Fitting a nanobody to a bacterial ferredoxin

How can a binder hold a surface that mixes small nonpolar groups, hydroxyls and acids? Nonpolar groups call for close packing, while polar groups need partners to replace the water they lose. That is the problem at this site on a bacterial ferredoxin, where helices and loops face a nanobody.

Target sequence: MADKTKRLPDNVAGKYYVDEGCIGCNLCVNTAPTVFAMNADEKAYVKKQPEPGELQDVQAALESCPVSAIGDDGT

Starting nanobody: QLQLVESGGGLVQAGGSMRLSCAASGFTSYNVMGWHRQAPGKQRELVAKIYYDITEYDDSVKGRFTISRDNTKNTVYLQMNSLKVEDTAVYYCAAFAFDNGRLQKYWGQGTQVTVSS

Co-folded model of the target and the binder:
Amino acid sequence: MADKTKRLPDNVAGKYYVDEGCIGCNLCVNTAPTVFAMNADEKAYVKKQPEPGELQDVQAALESCPVSAIGDDGT
Amino acid sequence: QLQLVESGGGLVQAGGSMRLSCAASGFTSYNVMGWHRQAPGKQRELVAKIYYDITEYDDSVKGRFTISRDNTKNTVYLQMNSLKVEDTAVYYCAAFAFDNGRLQKYWGQGTQVTVSS
């Protein structure tokens, strides 16, 4: 489970975030490219909190993250 | 055609071992795959997942369960050791794959594991 106390600083504030456990595999960016991006350190981050129509893809990204680095308890 | 078929479940005594198999037609190491379980009256929950050589486990099974993949057989395994009665559940194989540009989750039909005291 992701840890909101370790969320990466690049995340836009909100419910969803990527924490320090991210390994840079690109799966979340490929799954929900309007929400996730890669930073200069090859870590994913939330560049925009999702709209309702993007939630299915964001949930799939969260569940498919191999290291469970994406959380939804960030508010 | 994408298909997940679990096997290897059954009755085992507490402290015993069991290995589950998931035949994963149409999936590869490029797909995140894993095992979930559903105990009576509870929601289905993650047990373990694998992507290439990266593995992740629920805290309740760490040190006792091992997920692995044999790419030559397109099969994912769950080795379960030191089984406890609370491990009793239907175990489901799961995998993620893109379908029409969207990542979708696929499920097998499940295999029962019953751990007796």

Every structure and outcome here reflects a computed view of the interface, and none comes from an experiment. Numbering runs sequentially along each chain, without an antibody scheme. Ferredoxin residues are marked "target"; all others belong to the binder, whose recognition loops are CDR1, CDR2 and CDR3.

Step 1. Q: L103, in CDR3, rests against target T31 and A60. What does L103W do?
A: Predicted binding is much weaker, with no reliable placement of the nanobody. The indole may be too bulky for the space leucine fills.

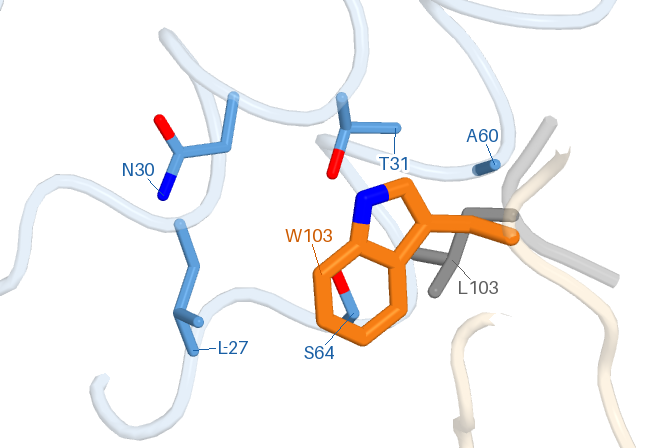
L103W near target L27, N30, T31, A60 and S64, with the old side chain gray, the new one orange and the target blue. In every panel, a dashed line is a polar contact in that particular model; a bond that most other predictions lack is treated as absent in the text.

Step 2. Q: F96, in CDR3, lies against target E63 and S64. How does F96M compare with the start?
A: It is expected to reduce affinity sharply, and the binding geometry becomes uncertain. A flexible chain probably covers this helix less well than a flat ring.

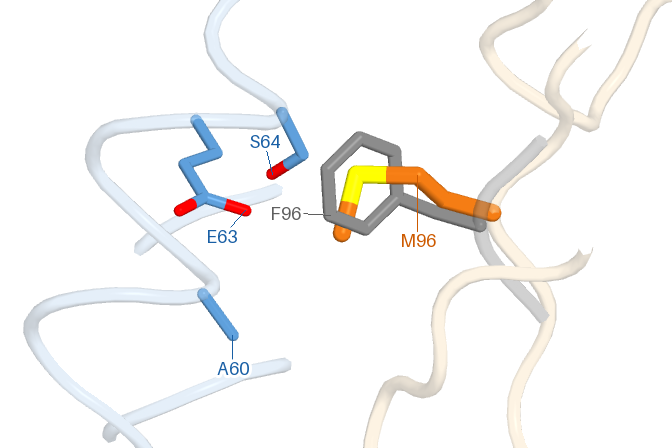
F96M beside target A60, E63 and S64.

Step 3. Q: K49, in CDR2, hydrogen-bonds to target S68 and the backbone of target E63 and C65, and touches target P66. What follows from K49G?
A: Far weaker predicted binding, with no dependable pose. Glycine has no side chain to make those bonds, which likely explains the loss.

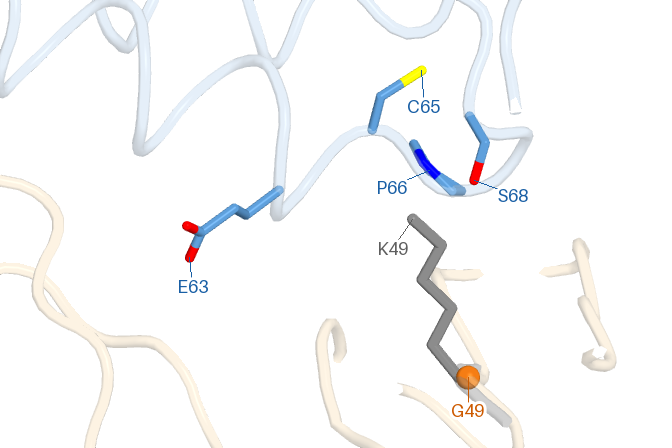
K49G, overlaid on the earlier pose, with target E63, C65, P66 and S68.

Step 4. Q: L103 touches target T31 and A60, while K105, also in CDR3, forms a salt bridge with target E63. What about L103V with K105N?
A: The pair is expected to reduce affinity greatly. No clear arrangement emerges; shorter reach, lost charge or both could be responsible.

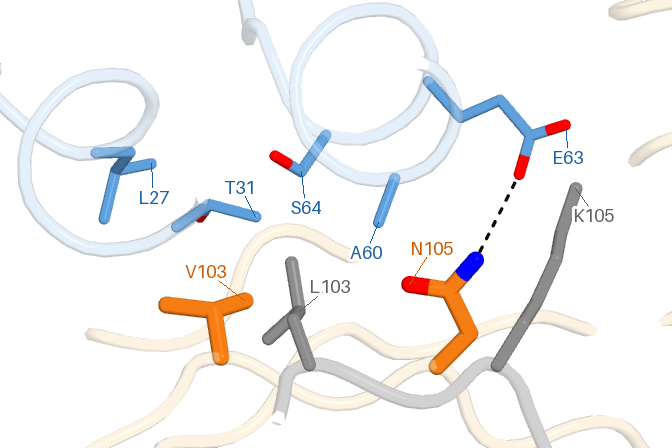
L103V and K105N near target L27, T31, A60, E63 and S64.

Step 5. Q: K49M alters the lysine bonded to target E63, C65 and S68, and L103T the leucine on target T31 and A60. What happens?
A: Predicted binding is much weaker and the pose is unsettled. Methionine cannot donate lysine's hydrogen bonds, and threonine offers less nonpolar surface than leucine, so either may contribute.

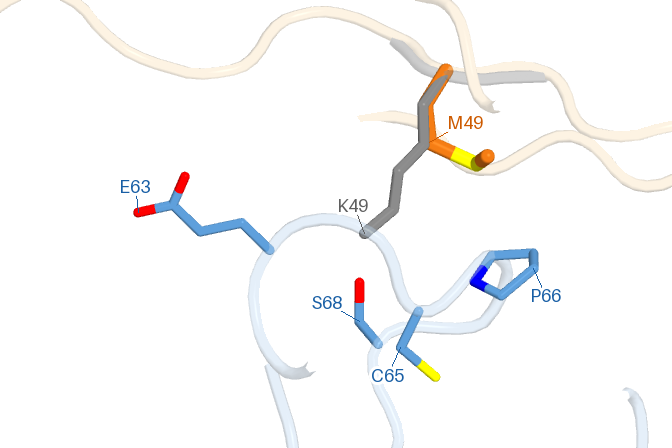
K49M, overlaid on the earlier pose, with target E63, C65, P66 and S68.

Step 6. Q: I54, in CDR2, leans on target P66, and F96 on target E63 and S64. How do I54V and F96M fare together?
A: They are expected to reduce affinity steeply, leaving no trustworthy pose. F96M did this alone, so we learn little about valine.

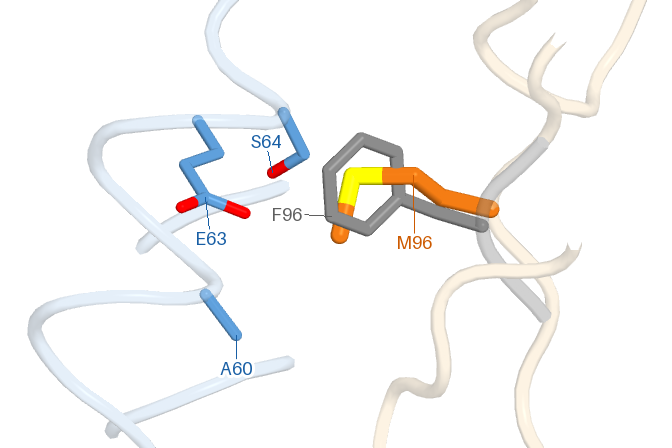
F96M facing target A60, E63 and S64.

Step 7. Q: F98, in CDR3, covers target N30 and T31. What does F98W do?
A: It is expected to enhance affinity, and this becomes the best design so far. Tryptophan touches the same residues, perhaps covering them more fully with its broader ring. Elsewhere, E56 gains contact with target S68.

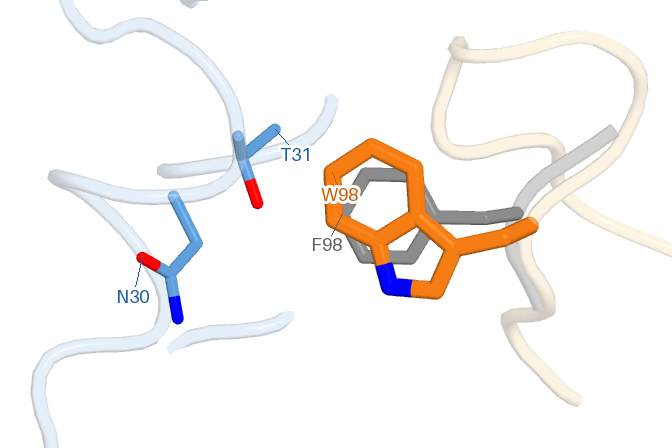
F98W beside target N30 and T31.

Step 8. Q: With W98 in place, E56 in CDR2 touches target V67 and S68, F96 touches target A60, E63 and S64, and Q104 in CDR3 grazes target Q56. What comes of E56D, F96L and Q104I?
A: Predicted binding is far weaker, and the nanobody cannot be placed reliably. Given step 2, losing the F96 ring is a plausible cause, though it is not isolated here.

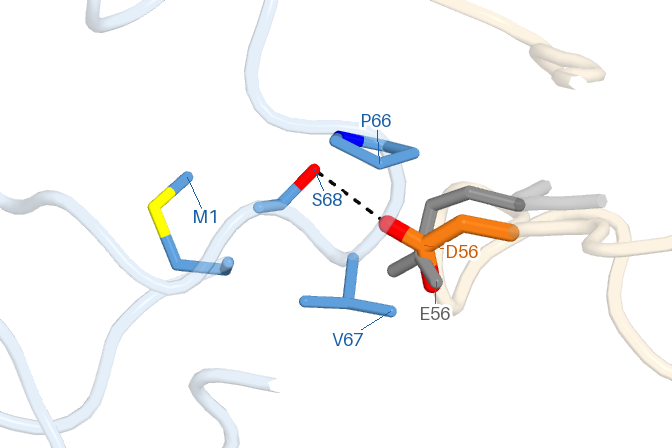
E56D near target M1, P66, V67 and S68.

Step 9. Q: V32, in CDR1, touches target S64; K49 bonds to target E63, C65 and S68; L103 meets target T31 and A60. What about V32Y, K49R and L103N?
A: Together they are expected to reduce affinity greatly. Yet Y32 still meets target S64, R49 keeps the hydrogen bonds, and N103 bonds to target T31 and S64. R49 lacks lysine's contact with target P66, and E56 trades its packing for a bond to target S68. These contacts do not readily explain so large a loss.

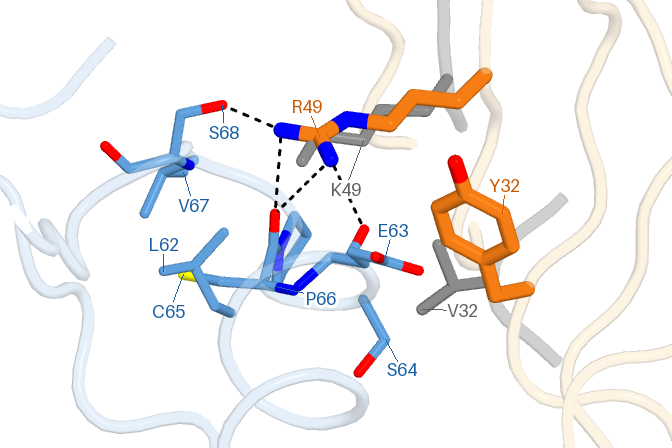
K49R and V32Y along target L62 through S68.

Step 10. Q: E56 lies against target V67 and S68, W98 against target N30 and T31, and L103 against target T31 and A60. What do E56L, W98L and L103H bring?
A: Much weaker predicted binding, without a well-defined pose. Removing an acid, losing a broad ring and making position 103 polar could each play a part.

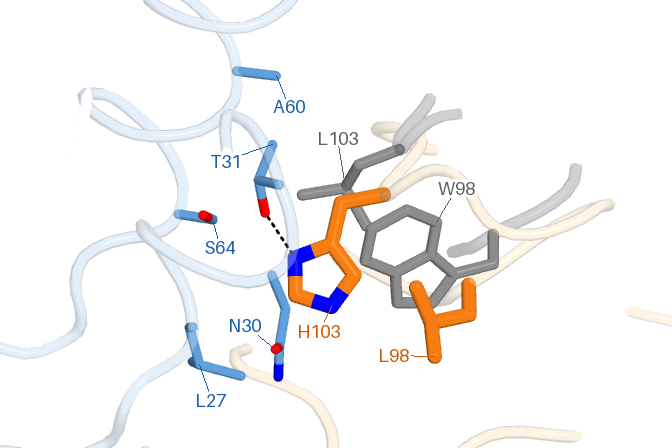
L103H and W98L near target L27, N30, T31, A60 and S64.

Step 11. Q: F96 covers target A60, E63 and S64, and L103 meets target T31 and A60. How do F96K and L103F fare?
A: Predicted binding is far weaker, and no convincing arrangement appears. Even with target E63 nearby, lysine may be a poor substitute for a ring, and phenylalanine may crowd position 103.

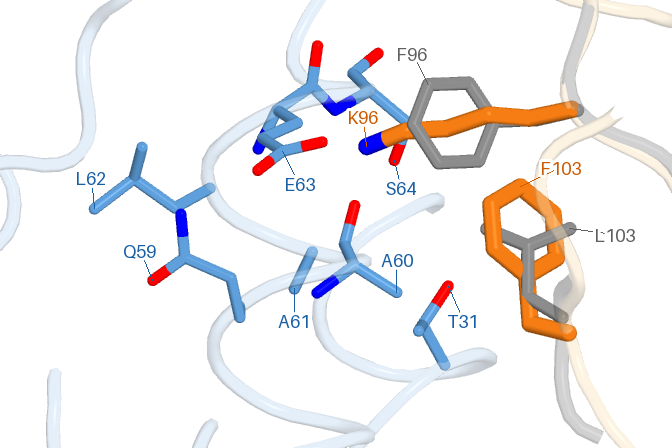
L103F and F96K, overlaid on the earlier pose, with target T31 and Q59 through S64.

Step 12. Q: S29 in CDR1 and D53 in CDR2 make no lasting target contact, while E56 touches target V67 and S68. What follows from S29D, D53T and E56D?
A: Predicted binding is stronger, and all three join W98 in the best design so far. D56 hydrogen-bonds to target S68, K49 stops touching target P66, and D29 and T53 have no steady partner. The shorter acid may suit the serine hydroxyl, but we cannot credit it alone. In step 8, its companions may have masked any benefit.

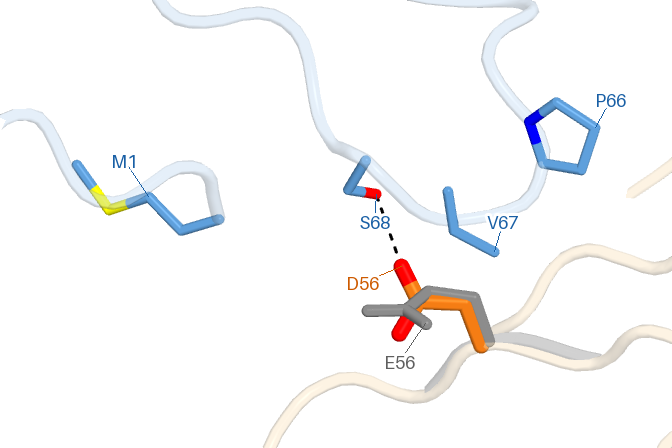
E56D with target M1, P66, V67 and S68.

Step 13. Q: Q104 now hydrogen-bonds to target Q56. What does Q104I do on its own?
A: Predicted binding is essentially unchanged, and Q104 stays. Isoleucine only brushes target Q56, suggesting that the bond adds little, perhaps because water serves as well.

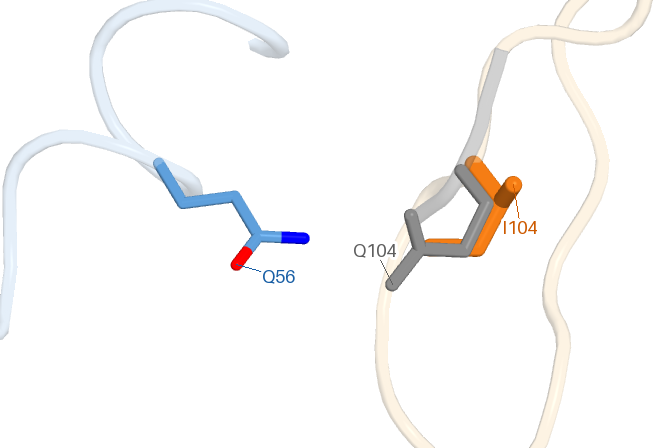
Q104I beside target Q56.

Step 14. Q: In CDR1, Y30 has no regular target partner, and N31 only skims target L27 and S64. What about Y30I with N31E?
A: The pair is expected to enhance affinity, and both are carried forward. E31 settles against target L27, while I30 makes no steady contact. Meanwhile Y51 in CDR2 loses target L27, W98 loses target T31, and L103 loses target A60. Glutamate's longer chain may help it reach the leucine, but the contacts only partly explain the gain, and neither replacement is tested alone.

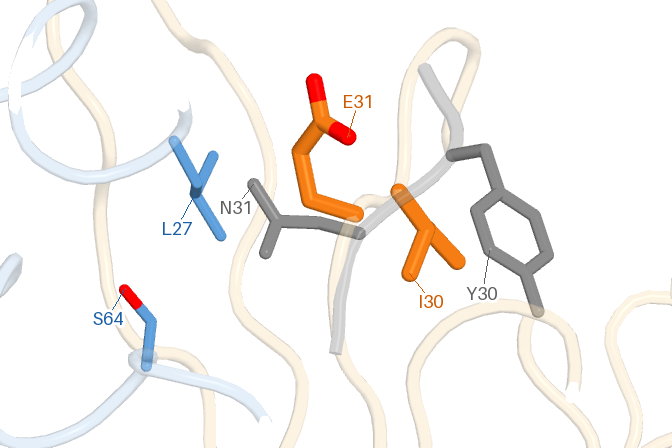
N31E and Y30I with target L27 and S64.

Step 15. Q: E31 touches target L27, T53 has no steady partner, and D56 bonds to target S68. What do E31L, T53D and D56Y do?
A: They are expected to reduce affinity sharply. L31 scarcely reaches target L27, and D53 remains unengaged. Y56 lies against target V67 and S68 and bonds to the backbone of target M1. These new contacts may fail to repay the lost serine bond and looser contact at 31.

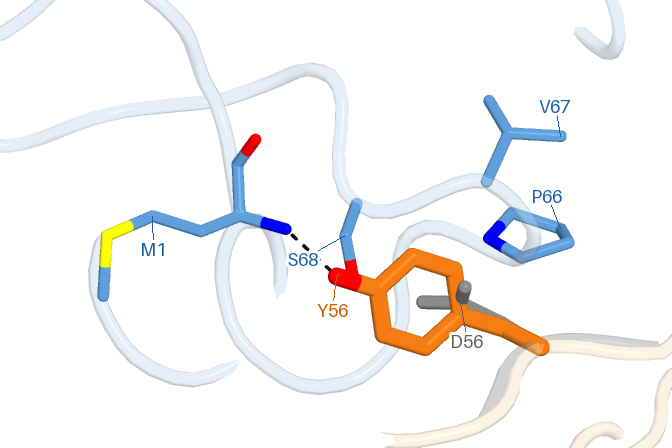
D56Y near target M1, P66, V67 and S68.

Step 16. Q: D56 bonds to target S68, and R102, in CDR3, forms a salt bridge with target D57. How do D56I and R102H fare?
A: Predicted binding is much weaker. I56 touches target V67, and H102 hydrogen-bonds to target D57. W98 regains target T31, while F96 loses target A60. Giving up the serine bond, the salt bridge or both is the likely cost.

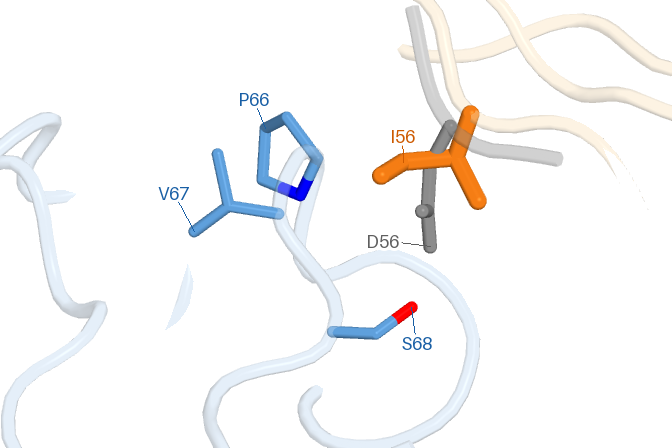
D56I beside target P66, V67 and S68.

Step 17. Q: V32 rests against target S64. What does V32A do?
A: This replacement is expected to reduce affinity greatly. A32 has no steady target contact, although Y51 regains target L27. Alanine is probably too short to fill valine's space.

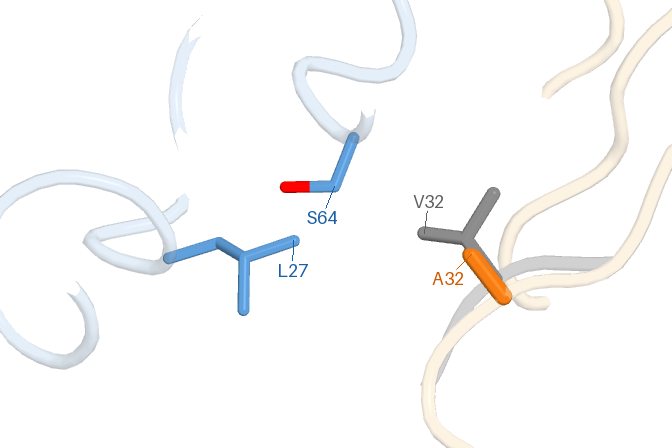
V32A with target L27 and S64.

The best design overall comes from step 14 and carries S29D, Y30I, N31E, D53T, E56D and F98W. Its predicted binding is far stronger than the starting design's, and its interface is modelled with confidence.

Final sequence: QLQLVESGGGLVQAGGSMRLSCAASGFTDIEVMGWHRQAPGKQRELVAKIYYTITDYDDSVKGRFTISRDNTKNTVYLQMNSLKVEDTAVYYCAAFAWDNGRLQKYWGQGTQVTVSS

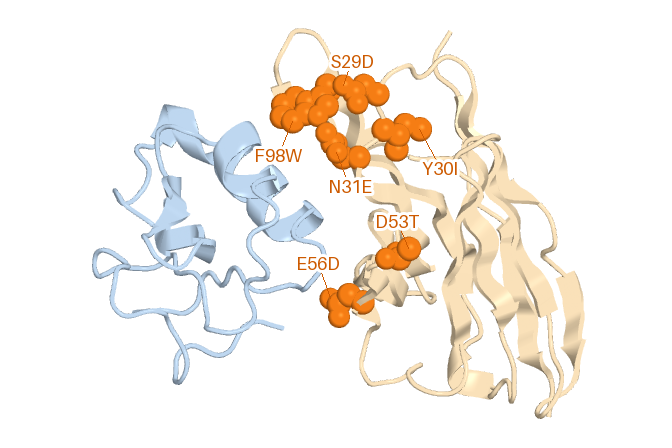
The final complex, with the target pale blue, the binder pale orange and side chains that differ from the start as orange spheres.

What, then, does this target want? Along its helices, the predictions favor closely fitted nonpolar side chains: F96 on target A60, E63 and S64, W98 on target N30, L103 on target T31, and V32 on target S64. E31 reaches target L27, while the positive R102 and K105 pair with target D57 and E63, although none of these three is tested singly.

At the target's loops, the predictions favor K49 bonding to the backbone of target E63 and C65, with both K49 and the short acid D56 bonding to target S68. Y51 and I54 add packing around target P66. The case for D56 rests on combined replacements, as does that for D29, I30 and T53.

The predictions argue against removing the ring at 96 or the lysine at 49, shrinking V32, or enlarging L103. Every other variant at 103 also fares poorly, though always alongside further replacements. Extra hydrogen bonds alone do not guarantee stronger predicted binding.